Target, a YdeI/OmpD-associated family protein from Eubacteriales: MYDLEDDGLPLGLTMQLAQDEDAMRYFATLPKSEQEHLIEYIKSSKTGDEAKRRIDEVIELCQRGEKFY

Starting design, a 93-residue minibinder: SELVKEIRNIIKEVEKKPLSSFELMIKFREIYKKMSPKDKKIVKKKGDELADDLDSKKALEKIIKELKESGASPAVILLWELALKNYIAKAKQ

In silico complex, binder last:
Amino acid sequence: MYDLEDDGLPLGLTMQLAQDEDAMRYFATLPKSEQEHLIEYIKSSKTGDEAKRRIDEVIELCQRGEKFY
Amino acid sequence: SELVKEIRNIIKEVEKKPLSSFELMIKFREIYKKMSPKDKKIVKKKGDELADDLDSKKALEKIIKELKESGASPAVILLWELALKNYIAKAKQ
Repeated sequence: MYDLEDDGLPLGLTMQLAQDEDAMRYFATLPKSEQEHLIEYIKSSKTGDEAKRRIDEVIELCQRGEKFY
Repeated sequence: SELVKEIRNIIKEVEKKPLSSFELMIKFREIYKKMSPKDKKIVKKKGDELADDLDSKKALEKIIKELKESGASPAVILLWELALKNYIAKAKQ
């Protein structure tokens, strides 16, 4: 059972996933550790442009159903 | 409209018990799917613009202000107000 206080999903990622059912389903199937890795990848961005690029990368990965290795 | 009433009801519930990020994502999508193609475009554009500001409260406040100034439909404005109200409610827990 997840903890309501334990959500760290960037709002930009949340909004993009909400608009793309296939990507959302794939992201939701990932193990929590993989979800956290993708979230940290986005959150470690130093600029808004970098964050946007990383969100786009994650969305594309989820659309294709690729594993993040 | 019925969509506007639906969103207002969800906002009332969020003020009592905030949604998790996943629950918000699901509710956002349920509402988004019921929107007109025109409204969907506006929601997508604001979501794209959000990416360069990770301060969720300020970003949501800016989006809502811009939507009100541009005369966006009530459903679009309320969808983003739902996200803001949820953020505020989680901060109060």

The site centered on a largely helical stretch of the target, where nonpolar Leu9, Leu11, Met15, Ala18, Met24 and Phe27 lay alongside Gln16, Gln19 and the acidic Asp7 and Glu21. Binder helix 2 covered much of this surface with Phe22, Met25, Phe28, Arg29 and Tyr32, while helices 3 to 5 added contacts around target Leu11, Met15 and Gln16. All structures were computed models, and all binding outcomes were predictions drawn from them, not measurements.

In round 1, with binder phenylalanine 22 mutated to glutamine, the modeled complex appeared about as stable as the starting one. Packing on target Phe27 was lost, and the glutamine only grazed target Asp7. New contacts elsewhere, including binder Leu24 against target Met15, may have compensated. The mutation was not kept.

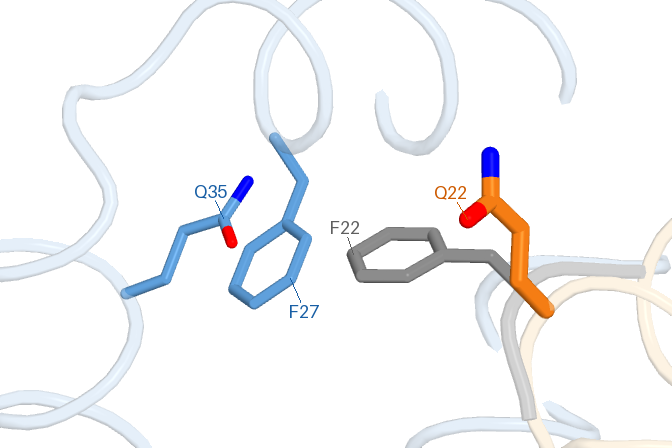
Phenylalanine 22 to glutamine, with the old side chain in gray, the new one in orange, and target Phe27 and Gln35 in blue. In every panel, a dashed line is a polar contact in that particular model; the discussion ignores those that don't recur across predictions.

Round 2 tested serine 20 to phenylalanine, and predicted binding held. This loop position had made no steady contact, whereas the ring lay against target Leu4, Glu5 and Asp6. That mostly acidic stretch may have offered a nonpolar ring little reward, and serine was retained.

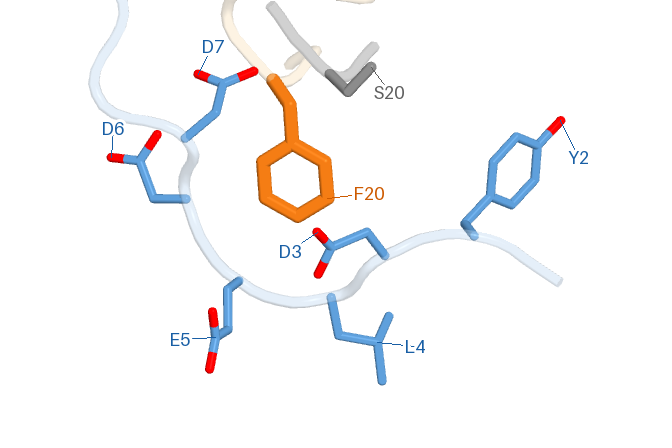
Serine 20 to phenylalanine, beside target residues Tyr2 through Asp7.

For glutamine 93 to methionine in round 3, the prediction was no real difference in affinity. Neither side chain engaged the target steadily from the binder's C terminus, and the design stayed as it was.

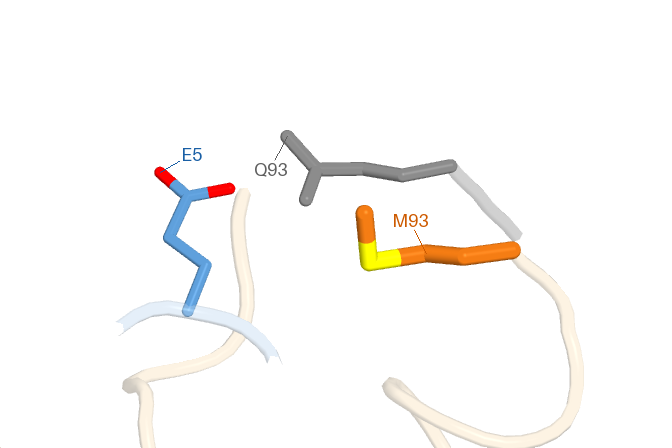
Glutamine 93 to methionine, with target Glu5.

Proline 74 to glutamate, in round 4, was predicted to leave the binder about equally potent. Neither residue made a lasting target contact from helix 5, and small changes elsewhere in the interface had no evident net effect. Proline was retained.

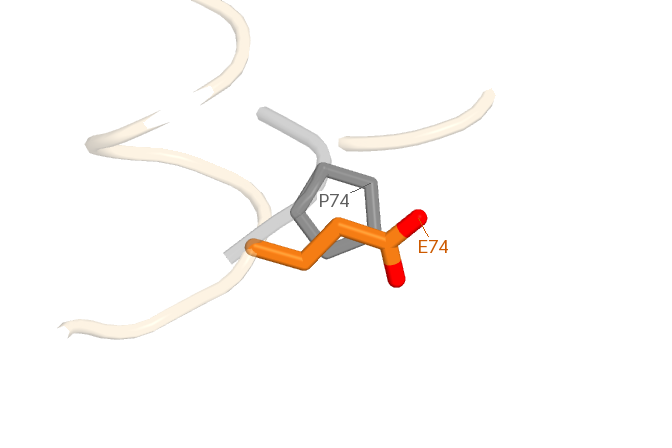
Proline 74 to glutamate, with no target residue near enough to be drawn.

In round 5, arginine 29 to asparagine left the binder with far tighter predicted binding. Arginine had hydrogen-bonded to the backbone of target Ala18, packed against Ala18, Glu21 and Met24, and formed a salt bridge with Glu21. Asparagine gave up Glu21 but kept the rest, while binder Leu24, Lys33 and Val43 gained contacts with target Met15, Glu21 and Gln19, respectively. The short amide plausibly supplied the same hydrogen bond with less bulk and flexibility, letting its neighbors settle. This became the best design so far.

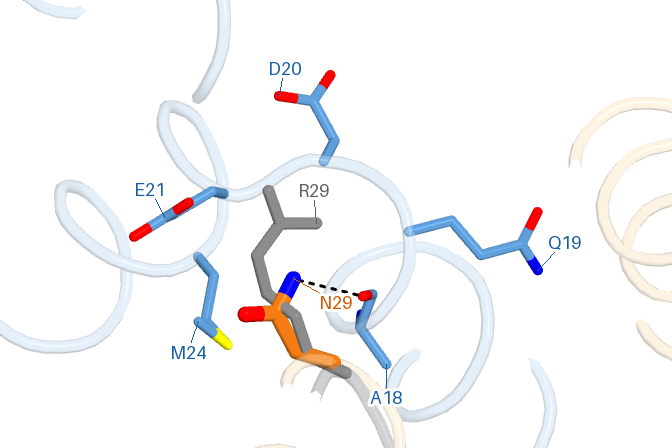
Arginine 29 to asparagine, with target Ala18, Glu21 and Met24.

With serine 21 mutated to phenylalanine in round 6, the modeled complex appeared less stable than that of the best design so far. Serine had hydrogen-bonded to target Asp7 through both side chain and backbone. The ring touched target Asp7, Leu9 and Leu11, but both bonds disappeared, and the added packing apparently did not repay them. The mutation was dropped.

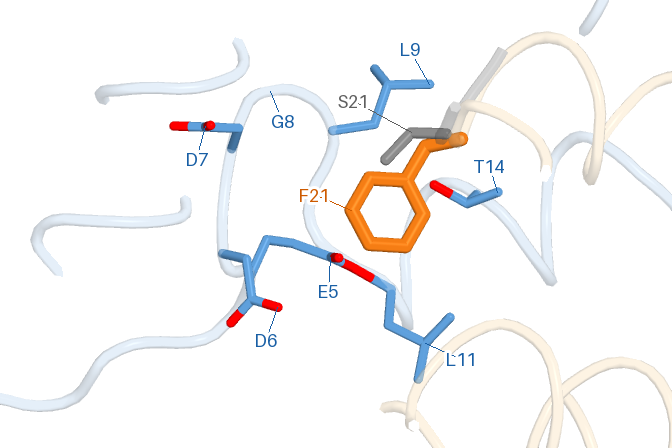
Serine 21 to phenylalanine, with target Asp7, Leu9 and Leu11.

Round 7 combined asparagine 29 to glutamate with valine 43 to asparagine, and predicted binding worsened sharply. Glutamate lost the hydrogen bond to the target Ala18 backbone and brought a negative charge close to target Glu21. Binder Asn43 scarcely reached target Gln19, against which valine had packed. Either mutation could have contributed, and neither was kept.

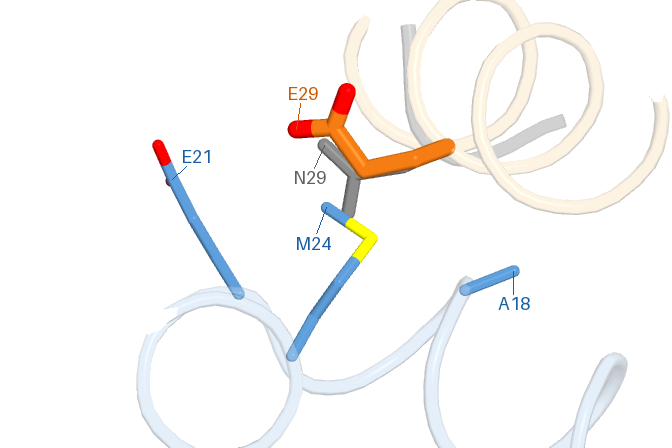
Asparagine 29 to glutamate, with target Ala18, Glu21 and Met24.

For valine 43 to leucine with leucine 60 to methionine in round 8, the prediction was a loss in affinity. Binder Met60 still packed against target Leu11, but Leu43 only brushed target Gln19, and binder Ser21 lost its hydrogen bonds to target Asp7. These conservative replacements may have disturbed the wider fit, although their effects could not be separated. Both were discarded.

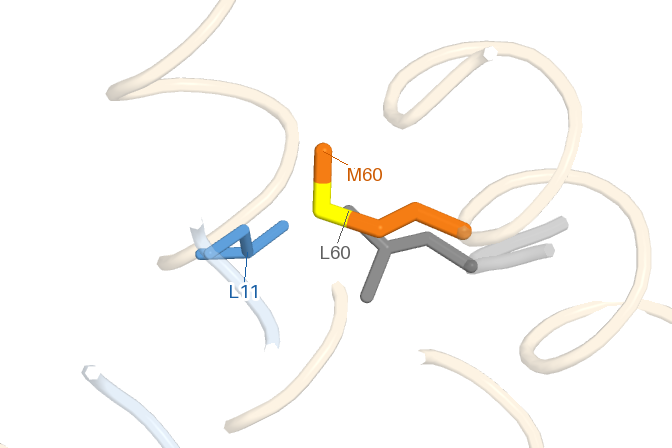
Leucine 60 to methionine, with target Leu11.

Asparagine 29 to methionine and aspartate 52 to tryptophan, in round 9, were predicted to render the binder far less potent. Methionine packed against target Ala18, Glu21 and Met24, but its side chain could not donate the hydrogen bond to Ala18. Tryptophan lay on target Gly48 and Ala51 instead of Lys52, and nearby binder Leu54 lost contact with target Thr47. The missing bond, the added bulk or both may have been responsible, and the pair was dropped.

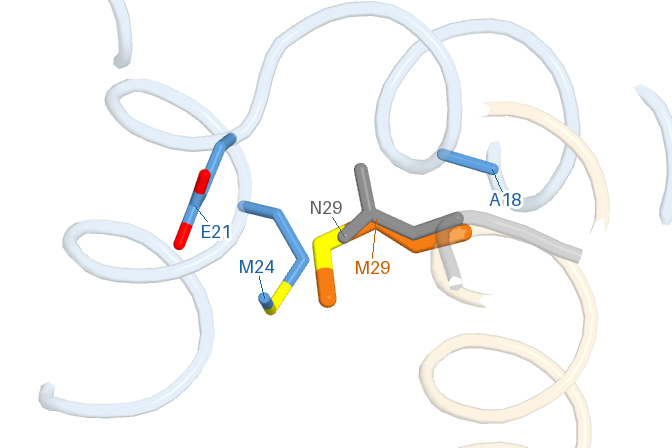
Asparagine 29 to methionine, with target Ala18, Glu21 and Met24.

In round 10, valine 43 to threonine left predicted binding about as tight as before, and valine was retained. The similarly sized but polar threonine made only glancing contact with target Gln19. That packing therefore seemed dispensable, which pointed toward position 29 as the likelier source of the loss in round 7.

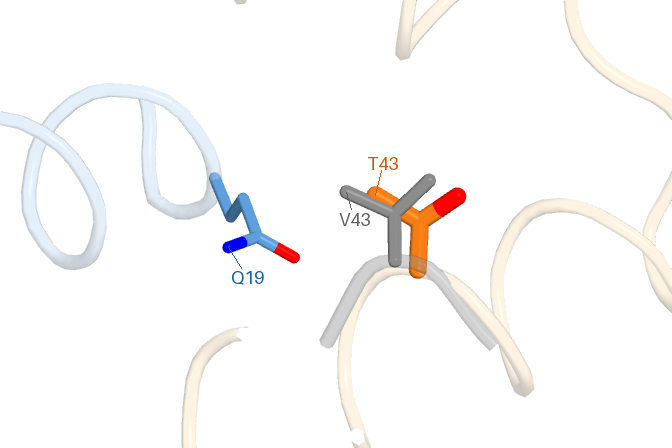
Valine 43 to threonine, with target Gln19.

Carrying leucine 60 to lysine, the complex modeled in round 11 appeared less stable than that of the best design so far. Position 60 no longer held target Leu11, the binder shifted, and binder Leu50 lost its packing on target Leu11 and Gly12. A charged side chain probably suited this nonpolar cluster poorly, and leucine stayed.

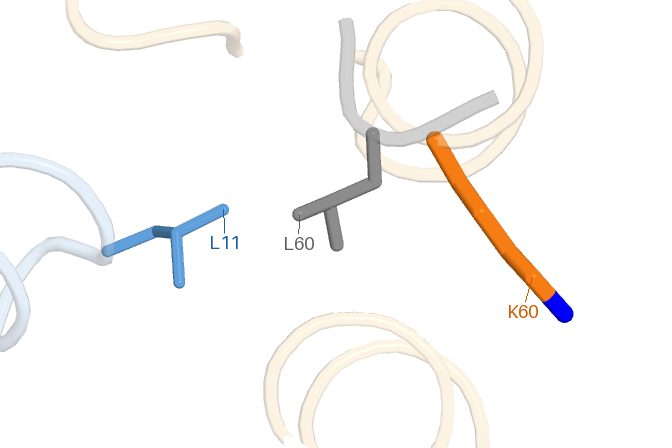
Leucine 60 to lysine, with target Leu11.

Round 12 examined asparagine 29 to valine, and predicted binding worsened greatly. The binder could not be placed reliably on the target, so no new contacts could explain the result. Valine lacks a side-chain hydrogen bond donor and its branched shape is unfavorable in helices, either of which may have mattered. Asparagine was retained.

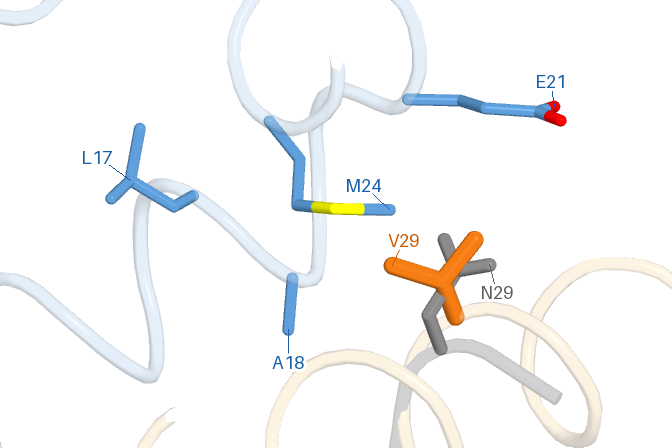
Asparagine 29 to valine, with target Leu17, Ala18, Glu21 and Met24.

For aspartate 52 to serine in round 13, the prediction was a gain in affinity. The aspartate had packed against target Lys52 but sat close to the like-charged target Asp49. Serine touched this patch only lightly, and binder Asp48 gained a salt bridge with target Lys52. Relief of repulsion by a small, neutral residue was a plausible cause, and this variant became the best design so far.

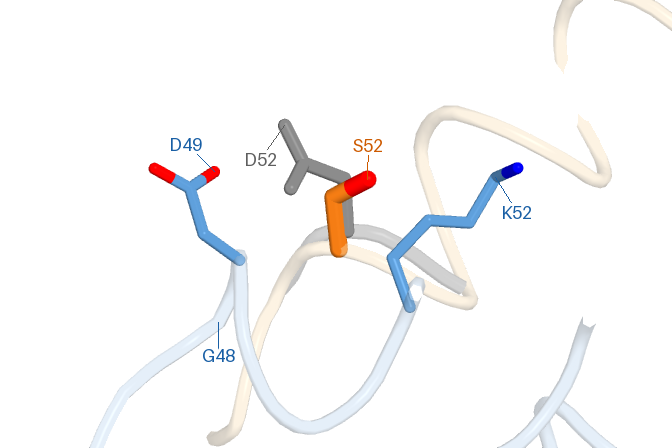
Aspartate 52 to serine, with target Gly48, Asp49 and Lys52.

Leucine 54 to glycine and lysine 57 to arginine, in round 14, were predicted to make the binder far less potent. Glycine removed the loop's packing on target Thr47 and Gly48, and the salt bridge from binder Asp48 to target Lys52 also disappeared. Position 57 had no steady contact in either form, so loss of the leucine was the likelier cause, though it was not tested alone. Neither mutation was kept.

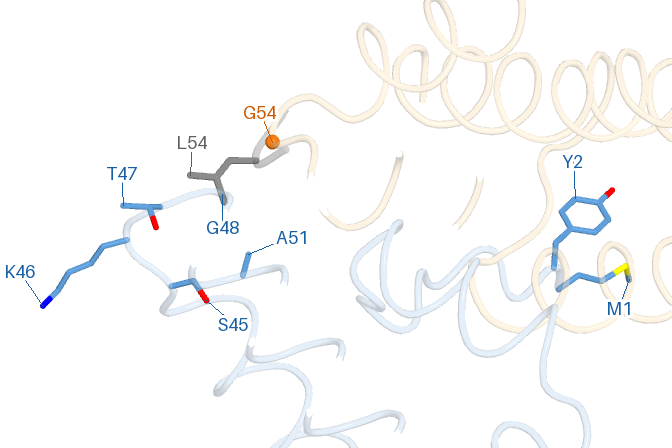
Leucine 54 to glycine, with target Tyr2, Lys46, Thr47 and Gly48.

In round 15, aspartate 53 to serine together with serine 56 to glutamate gave tighter predicted binding. Binder Glu56 preserved the packing on target Leu11, reached target Tyr2 and added a hydrogen bond to the Leu11 backbone. Position 53 remained at the fringe of the interface. The longer reach of glutamate offered one explanation, but removing the charge at 53 might also have helped. Both mutations were carried forward.

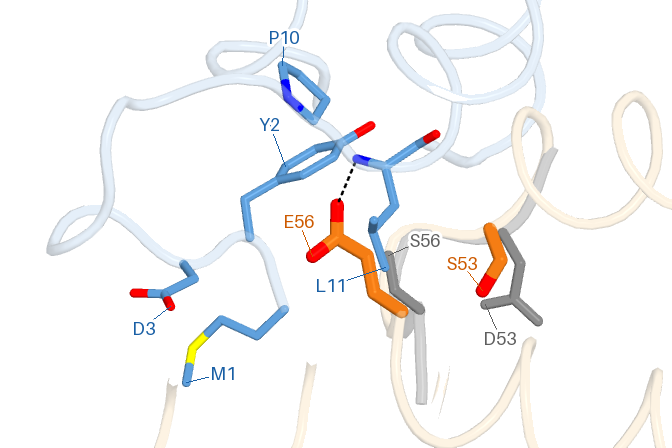
Serine 56 to glutamate and aspartate 53 to serine, with target Tyr2, Pro10 and Leu11.

With phenylalanine 22 mutated to methionine in round 16, the modeled complex appeared about as stable as that of the best design so far. Methionine kept contact with target Leu9 and Ala28 but not Phe27. As in round 1, the aromatic ring seemed inessential, although the mutation was not adopted.

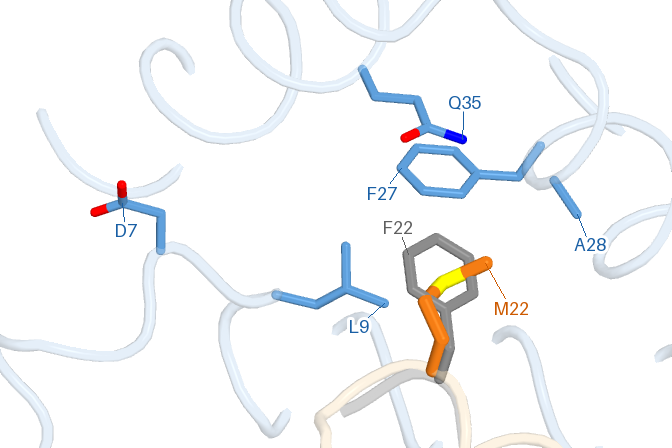
Phenylalanine 22 to methionine, with target Leu9, Phe27 and Ala28.

Round 17 tested alanine 51 to isoleucine, and predicted binding worsened. Isoleucine retained the contacts with target Lys52 and Ile55 and added Gly12 and Gln16. However, binder Leu24, Phe28 and Asp48 lost packing on target Met15, Ala18 and Lys52, respectively. The larger side chain may have wedged the surfaces apart, and alanine was retained.

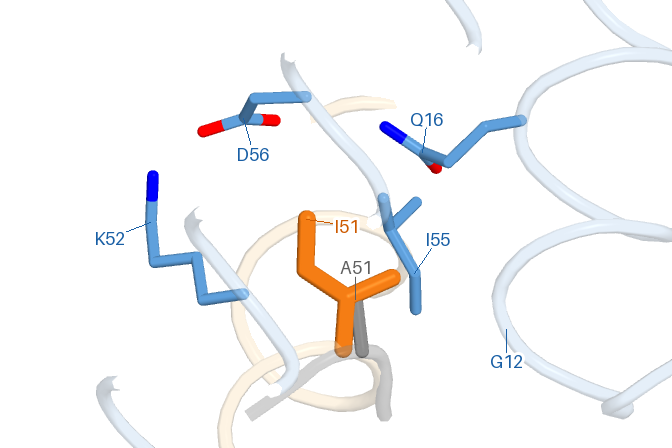
Alanine 51 to isoleucine, with target Gly12, Gln16, Lys52 and Ile55.

For glutamate 56 to phenylalanine in round 18, the prediction was lower affinity. The ring lay against target Tyr2, Pro10 and Leu11 but could not hydrogen-bond to the Leu11 backbone. Target Lys52 also lost its salt bridge with binder Asp48 and its backbone hydrogen bond with binder Ala51. Contacts gained elsewhere apparently did not replace these polar interactions, and glutamate stayed.

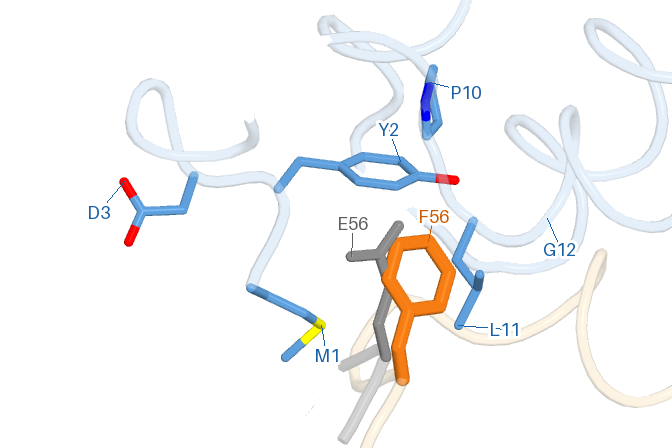
Glutamate 56 to phenylalanine, with target Tyr2, Pro10 and Leu11.

Tyrosine 32 to phenylalanine, in round 19, was predicted to leave the binder about equally potent. Both rings packed against target Gln19, suggesting that the hydroxyl contributed little. Tyrosine was retained.

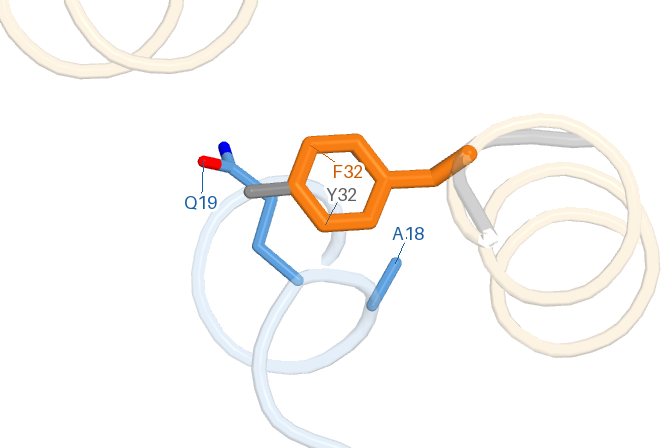
Tyrosine 32 to phenylalanine, with target Ala18 and Gln19.

The best design overall came from round 15 and was predicted to bind far better than the start, with a confidently modeled interface. It carried arginine 29 to asparagine, aspartate 52 to serine, aspartate 53 to serine and serine 56 to glutamate.

Final design: SELVKEIRNIIKEVEKKPLSSFELMIKFNEIYKKMSPKDKKIVKKKGDELASSLDEKKALEKIIKELKESGASPAVILLWELALKNYIAKAKQ

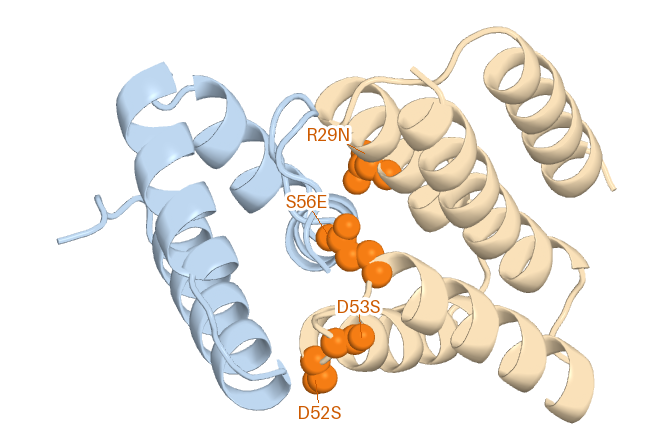
The whole final complex, with the target in pale blue, the binder in pale orange, and side chains that differ from the start as orange spheres.

Overall, the predictions favored a nonpolar core flanked by hydrogen bonds to the target backbone. The clearest preference was for a short, neutral donor, asparagine, at binder position 29 facing target Ala18. Glutamate at 56, adopted alongside serine at 53, supplied an acceptor for the target Leu11 backbone. Small residues were favored at 21 beside target Asp7, at 51 against target Lys52 and Ile55, and at 52, where neutral serine neighbored target Asp49. Leucine was favored at 60 against target Leu11 and probably at 54 against target Thr47 and Gly48. Binder Leu24, Met25, Phe28, Leu50 and Trp80 formed much of the remaining modeled core, and Asp48 paired with target Lys52, but none of these was varied.

The predictions disfavored negative charge near target Asp49 and possibly Glu21, a lysine in the nonpolar cluster around target Leu11, extra bulk at binder position 51, and aromatic rings that displaced hydrogen bonds at 21 or 56. The single mutations tried at binder positions 20, 22, 32, 43, 74 and 93 made little predicted difference.